# Side-chain swaps in an antibody Fv against alpha/beta-tubulin-N-acetyltransferase 9

Target, vertebrate alpha/beta-tubulin-N-acetyltransferase 9: MRLNQNTLLLGKKVVLVPYTSEHVPRYHEWMKSEELQRLTASEPLTLEQEYAMQRSWREDADKCTFIVLDAEKWQAQPGTTEESCMVGDVNLFLTDLEDPTLGEIEVMIAEPSCRGKGLGTEAVLAMLSYGGDPQTDSE

Starting Fv, each chain numbered sequentially: VH: QVQLVQSGAEVKKPGASVKVSCKASGYDITEGDVNWVRQAPGQGLEWMGDIYHKDGSTQYDKKFQGRVTMTRDTSISTAYMELSRLRSDDTAVYYCARSGYYRFSPTGMNVWGQGTTVTVSS VL: DIQMTQSPSFLSASVGDRVTITCRASQGISSKLAWYQQKPEKAPKRLIYAASLLSSGVPSRFSGSGSGTEFTLTISSLQPEDFATYYCQQLYTRATTFGQGTKLEIK

A model of the two together, with the target as the first chain:
Amino acid sequence: MRLNQNTLLLGKKVVLVPYTSEHVPRYHEWMKSEELQRLTASEPLTLEQEYAMQRSWREDADKCTFIVLDAEKWQAQPGTTEESCMVGDVNLFLTDLEDPTLGEIEVMIAEPSCRGKGLGTEAVLAMLSYGGDPQTDSE
Amino acid sequence: QVQLVQSGAEVKKPGASVKVSCKASGYDITEGDVNWVRQAPGQGLEWMGDIYHKDGSTQYDKKFQGRVTMTRDTSISTAYMELSRLRSDDTAVYYCARSGYYRFSPTGMNVWGQGTTVTVSS
Amino acid sequence: DIQMTQSPSFLSASVGDRVTITCRASQGISSKLAWYQQKPEKAPKRLIYAASLLSSGVPSRFSGSGSGTEFTLTISSLQPEDFATYYCQQLYTRATTFGQGTKLEIK
């Protein structure tokens, strides 16, 4: 079981927050892109199915999902919503729960305007620090 | 129209080999895993192995290890399954099927070929 | 290897009945389970994935539930076209496994 539900990770350019139902509408809009679907080998979902899938991932023992926020936007104003600062996600997959040294990290920077600015690298580095364990593979 | 179209029925003698083709149309064969599943007359579904979409690596069920080879030719969007040293109990319908995902969570076999009947008899 | 055991193996029911088929995994598989319908001489068709999500075009009378080791497929009001064999499949490991099947017959 993933234990990230009360965890916030800080990087220089990013803030990583647990994937929750609050993020689902924006995540769903990203995943309507046929390009992102092909790049991630994903089937299209309805919004209702997206909420159901988010709940499934939250309780999945072999998957840990954080939403990547733009740190500058997040820190600029009190009361800013996480949804308005979302730029992508980062996932840790444990490929064998009996061998915790095996895992993969996958990052997606879904906002086109945010690509090429090092946000993906910052998200991976923050996730590696959270793992604190040689079982995490970087991409 | 997403489809998997398989080669036609085969009749083989014991000891021979069979090679079944599975052509993807409406999508690129690298956009999902290719599985092979067989079904003997009156029996259930039996997974034989797959080809992983990202790197083309194969995994076979131990029952078929050493007798089965699965390949793909991405230039013509076609996968192949070859089963050697056939026995009468290899008589079955052989299906290819695409496995899908959602952000790396598996979603099962969402497209199936029509099946290829292989009969092994003396 | 993860074994998947379905029950019952055979089920006789009438049009309009509520039907429940169960599937038990030999170890926890989270929600990584799919259900398939197969009619005679046809390829299987995926009904449900992620234990509870309906595939596109599948009637809403079909539903799935469960996680961990115990899963159910329910048909709320059986129709004539639902007489078929049903399979569960675990997707937790790459070496995937099907249940032995449940044949649903008209009474």

All structures and outcomes here are computed predictions that have not been checked by experiment.

Mutant 1. With heavy T107D/light K32A, predicted binding weakens sharply. Heavy T107 hydrogen-bonds to target E43, whereas aspartate sets a like charge beside it. Light A32 gives up the lysine's salt bridges to target D60 and D62. Repulsion at target E43 is a plausible cost, though the two swaps cannot be separated. The start remains the running best.

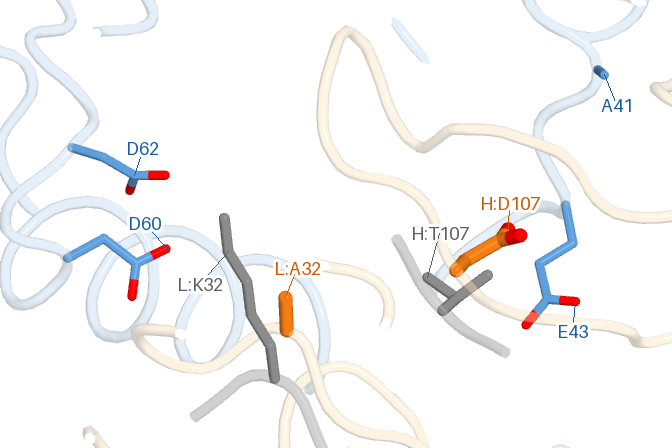
Light K32A/heavy T107D near target E43, D60 and D62, with old side chains gray, new ones orange and target residues blue. In every panel, a dashed line is a polar contact in that particular model; some don't hold up in repeat predictions, and the text doesn't count them.

Mutant 2. The predicted outcome of heavy Y101L is no real change in binding. Leucine still rests against target A41 and keeps the backbone hydrogen bond to target E43, though the one to A41 goes. The ring seems dispensable, but the swap is not carried forward.

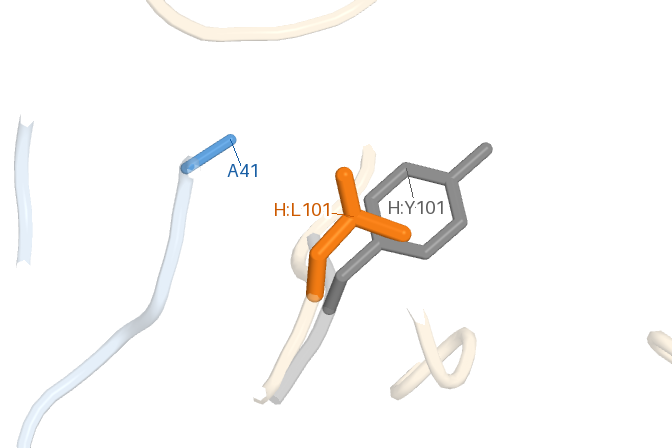
Heavy Y101L beside target A41.

Mutant 3. The CDR swaps heavy S105T/light L53F are predicted to strengthen binding. Threonine preserves serine's hydrogen bond to target W57 and adds packing on target M53. Light L53 touches only target A52, while phenylalanine also reaches L45, Q49 and M53. Fuller coverage of this largely nonpolar patch probably helps. Both swaps enter the running best.

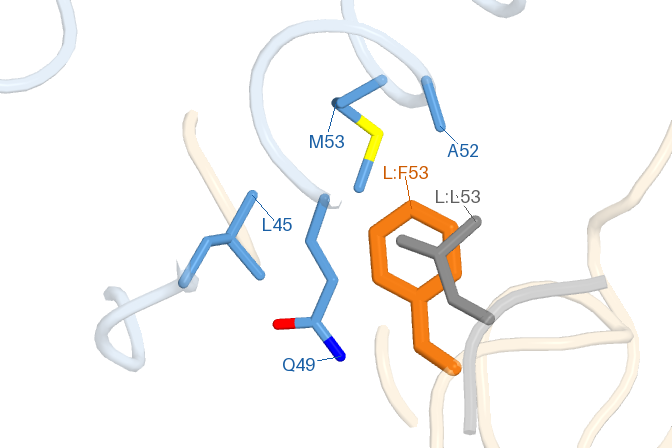
Light L53F with target L45, Q49, A52 and M53.

Mutant 4. The heavy E31D/Y102R variant shows reduced binding in the model. Either acid at heavy 31 lies against target R38. Heavy Y102 nestles among target M31, L45, E50, M53 and W57, hydrogen-bonding to E50. Arginine makes a salt bridge to target E50 but loses W57, and its charge may suit the greasy surroundings poorly. Neither swap is kept.

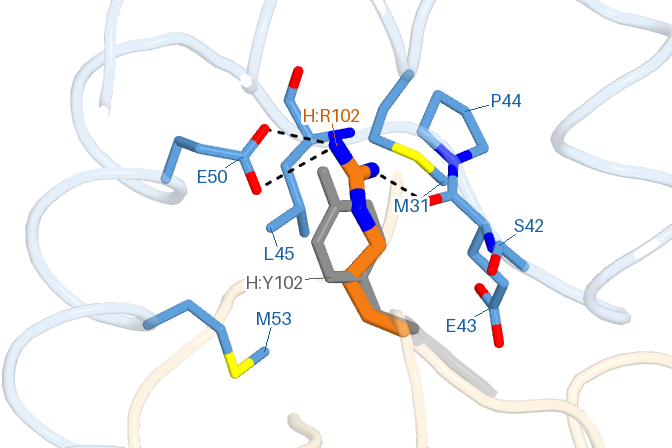
Heavy Y102R among target M31, E43, L45, E50 and M53.

Mutant 5. With heavy Y102N, computed binding weakens. Asparagine still touches target L45 and M53 and bonds to the backbone of target E43, but no longer reaches M31, E50 or W57. This single swap suggests that the pocket needs a large ring to fill it, and tyrosine stays.

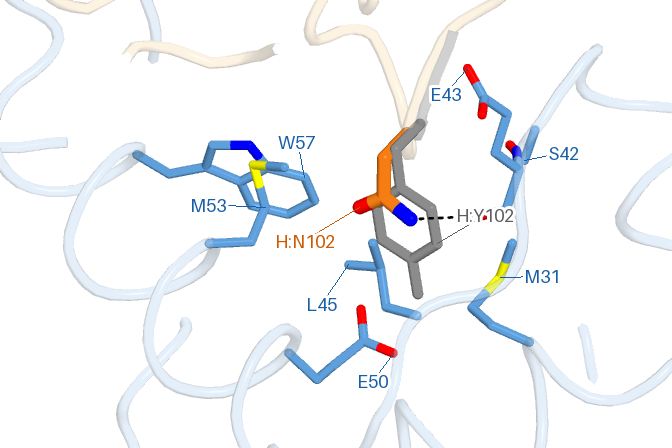
Heavy Y102N among target M31, L45, E50, M53 and W57.

Mutant 6. The expected outcome of heavy R103F/F104L is a loss of binding strength. Heavy F103 packs broadly but cannot form arginine's salt bridge to target D89. Heavy L104 keeps contact with target E106 while losing N91 and F93. Poor fit of a rigid ring at heavy 103, lost packing at heavy 104, or both could be responsible. The running best stands.

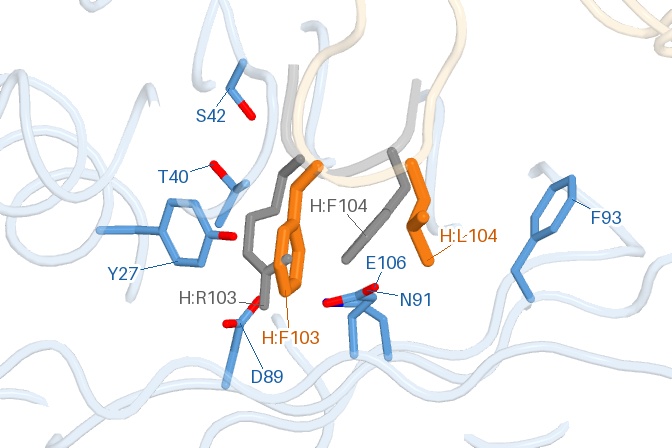
Heavy R103F/F104L with target Y27, D89, N91, F93 and E106.

Mutant 7. The CDR-L1 swaps light S30N/K32E strengthen predicted binding. Light S30 has no lasting contact, whereas asparagine leans on target D60 and hydrogen-bonds to D62. The charge reversal at light 32 trades a salt bridge with target D60 for one with target K63, although D60 remains close. Nearby, heavy R103 gains a salt bridge to target E106, and heavy F104 shifts from target E106 to W57. Together the gains appear to outweigh the repulsion, and both swaps are carried forward.

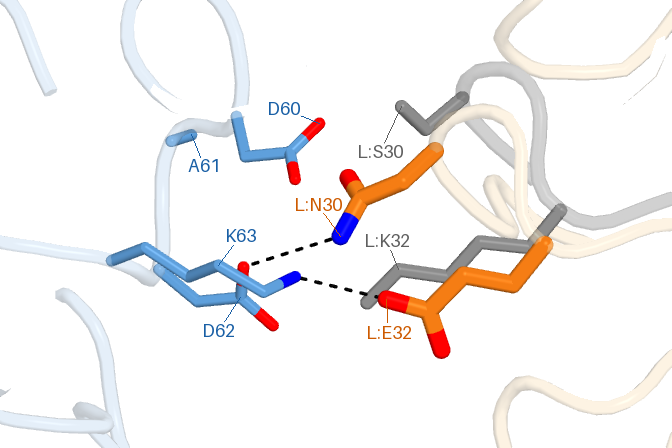
Light S30N/K32E beside target D60, A61, D62 and K63.

Mutant 8. The heavy K54H/light F53T variant shows greatly reduced binding in the model. Histidine loses the lysine's salt bridge to target E106. Threonine retains target Q49 and A52 but falls short of L45 and M53. Lost nonpolar packing is a likely contributor, though neither swap is isolated. Both are dropped.

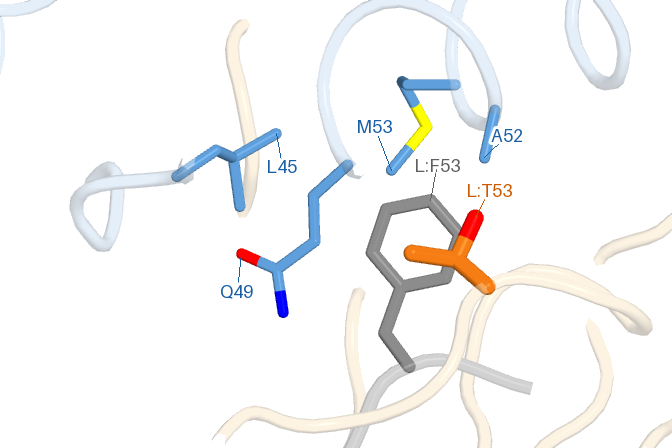
Light F53T with target L45, Q49, A52 and M53.

Mutant 9. With heavy K54N/R103V, predicted binding holds steady. These positions lose their salt bridges to target D89 and E106. Valine keeps the backbone hydrogen bond to target S42 and sits against target Y27, M31 and W57. Nonpolar packing may compensate, so neither positive charge looks essential. The running best is unchanged.

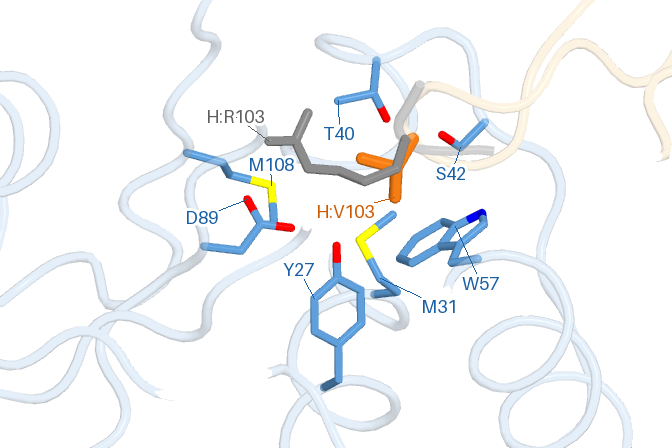
Heavy R103V among target Y27, M31, S42, W57 and D89.

Mutant 10. The computed outcome of heavy T105Y is essentially unchanged binding. Tyrosine gives up threonine's hydrogen bond to target W57, but extends its packing from target M53 to W57 and K63. The exchange seems roughly even, and threonine stays.

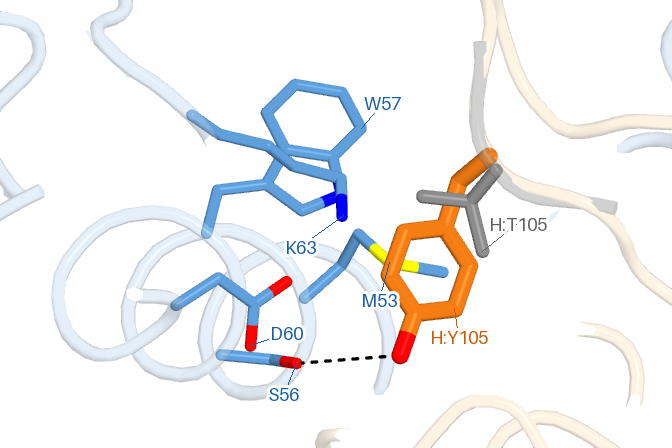
Heavy T105Y near target M53, W57 and K63.

Mutant 11. The CDR swaps heavy N110D/light E32Y are predicted to weaken binding. Heavy N110 touches and hydrogen-bonds to target E43, while aspartate confronts it with a negative charge. Light Y32 replaces the salt bridge to target K63 with hydrogen bonds to D60 and K63. Either swap may hurt, although an acid beside target E43 echoes mutant 1. Neither is kept.

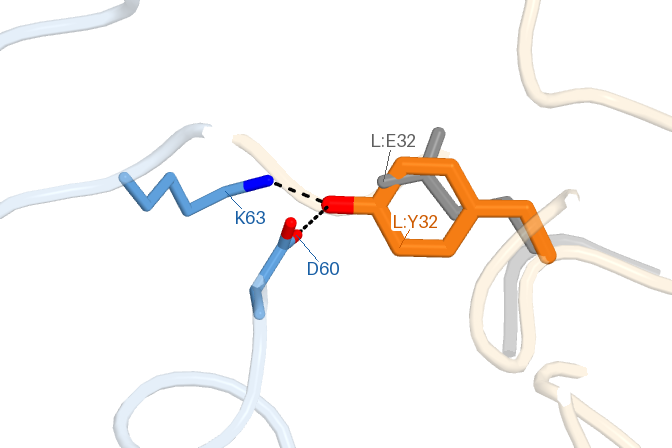
Light E32Y beside target D60 and K63.

Mutant 12. The heavy Y101S/T107K variant shows lower predicted binding. Serine keeps the backbone bonds to target A41 and E43, but exchanges packing on A41 for a hydrogen bond. Lysine replaces threonine's hydrogen bond to target E43 with a salt bridge. That looks favorable, so these contacts do not readily explain the result. Losses elsewhere, including light F53 against target L45, may matter. The running best stands.

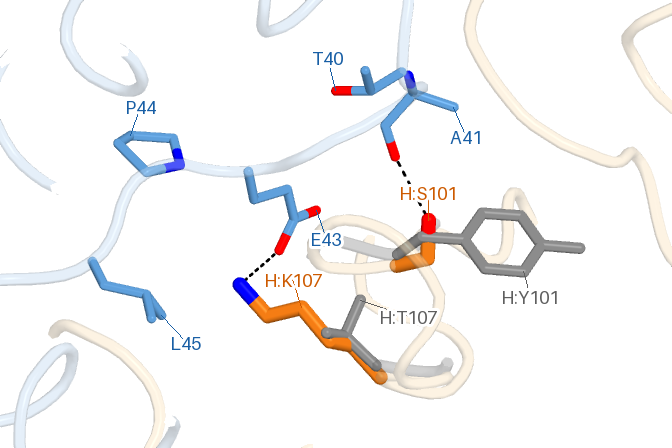
Heavy Y101S/T107K with target A41, E43 and L45.

Mutant 13. With light Y49I/F53T, modelled binding weakens. Light Y49, a framework residue, lies against target L45, whereas isoleucine only grazes target E43 and M53. Light T53 again misses target L45 and M53. Taking both rings off this nonpolar patch is the likely cost, and both are retained.

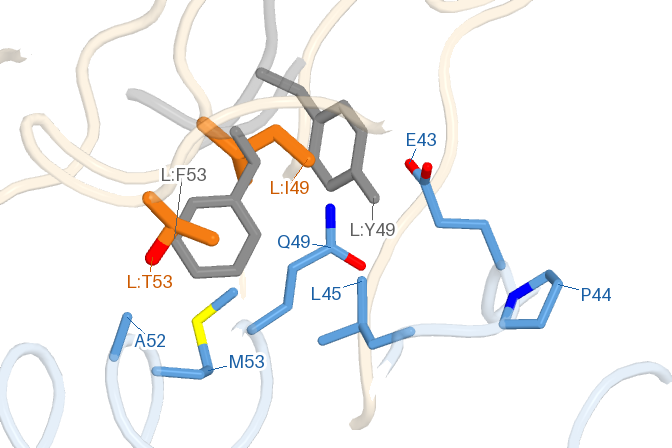
Light Y49I/F53T near target E43, L45, Q49, A52 and M53.

Mutant 14. The predicted outcome of light N30H/Y49V is weaker binding. Histidine stays against target D60 and hydrogen-bonds to it instead of D62. Valine leaves target L45 and finds no stable partner. This again suggests that light Y49 matters, though the histidine may contribute. The pair is discarded.

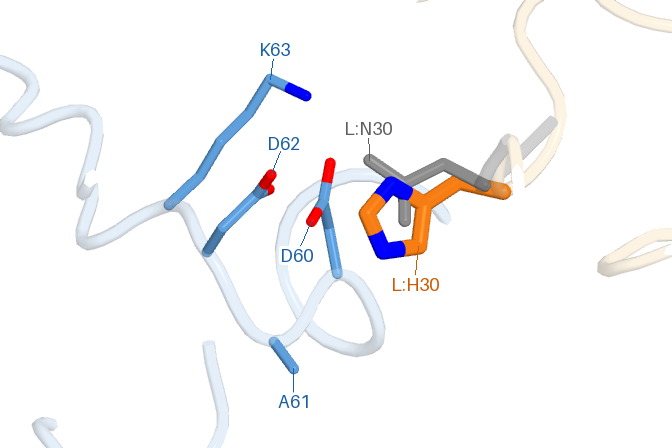
Light N30H beside target D60, A61, D62 and K63.

Mutant 15. The CDR-L1 swap light N30V leaves predicted binding about as it is. Valine loses the hydrogen bond to target D62 but fits against both D60 and D62, suggesting that packing can stand in for that bond. Asparagine stays.

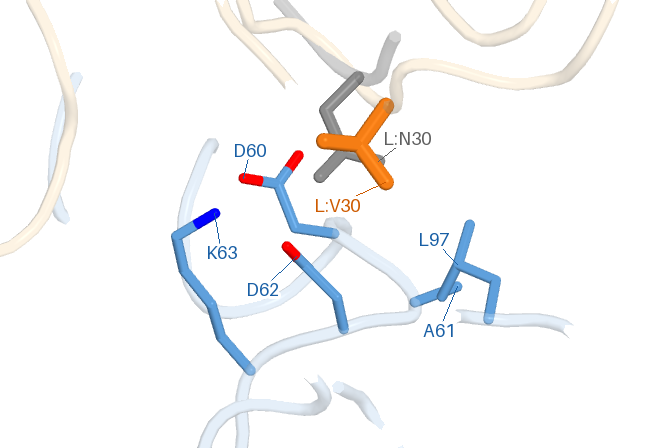
Light N30V near target D60, A61, D62 and K63.

Mutant 16. The heavy Y101F variant shows much the same binding in the model. Phenylalanine preserves the backbone bonds to target A41 and E43 and the packing on A41. The hydroxyl apparently adds little, and the running best keeps tyrosine.

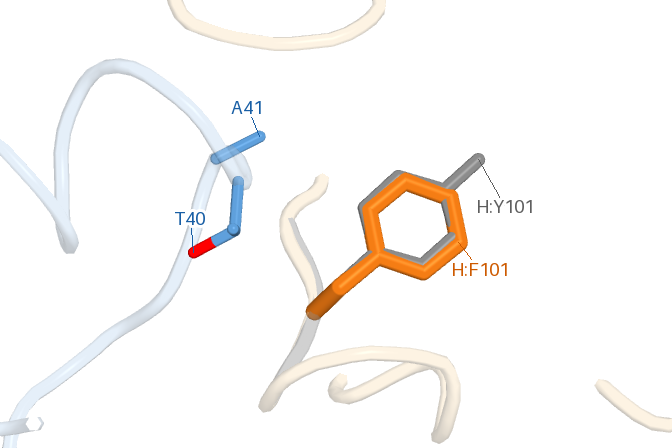
Heavy Y101F beside target T40 and A41.

Mutant 17. With heavy G100L, predicted binding improves. Glycine scarcely reaches target A41, while leucine presses against A41 and E43. Filling this space apparently outweighs the loss of contact between heavy N110 and target E43. The swap joins the running best.

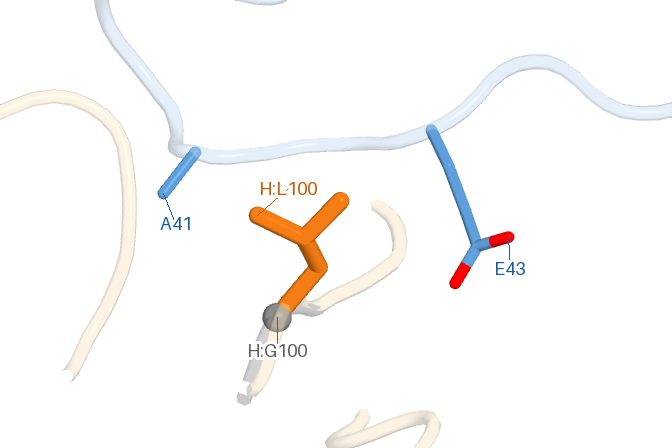
Heavy G100L beside target A41 and E43.

The overall best is mutant 17, which carries heavy G100L/S105T and light S30N/K32E/L53F. It is predicted to bind far better than the start, and its interface is modelled with confidence.

Final Fv: VH: QVQLVQSGAEVKKPGASVKVSCKASGYDITEGDVNWVRQAPGQGLEWMGDIYHKDGSTQYDKKFQGRVTMTRDTSISTAYMELSRLRSDDTAVYYCARSLYYRFTPTGMNVWGQGTTVTVSS VL: DIQMTQSPSFLSASVGDRVTITCRASQGINSELAWYQQKPEKAPKRLIYAASFLSSGVPSRFSGSGSGTEFTLTISSLQPEDFATYYCQQLYTRATTFGQGTKLEIK

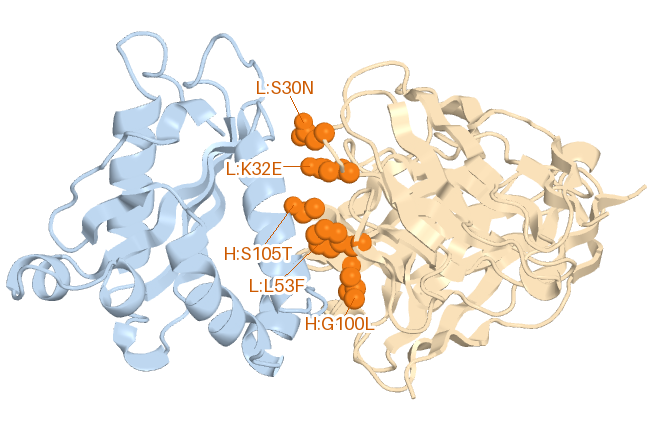
The final complex, with the target pale blue, the binder pale orange and side chains that differ from the start as orange spheres.

The predictions favor an interface centered on heavy CDR3, with leucine at heavy 100 against target A41 and E43, and tyrosine at heavy 102 in the pocket around target M31, E50 and W57. Heavy 101 appears to work largely through its backbone and accepts tyrosine, phenylalanine or leucine. Arginine suits heavy 103, although valine is tolerated alongside heavy K54N. Phenylalanine is the safer choice at heavy 104, and threonine or tyrosine serves at heavy 105.

On the light chain, where most evidence comes from paired swaps, the predictions favor aromatic rings at 49 and 53 over the patch around target L45. They also favor asparagine or valine at light 30, together with a glutamate at light 32 facing target K63.

They argue against arginine or asparagine at heavy 102, smaller side chains at light 49 and 53, and acids at heavy 107 or 110 beside target E43. A neutral hydrogen-bond donor is the safer choice at heavy 107, since a new salt bridge does not guarantee better predicted binding.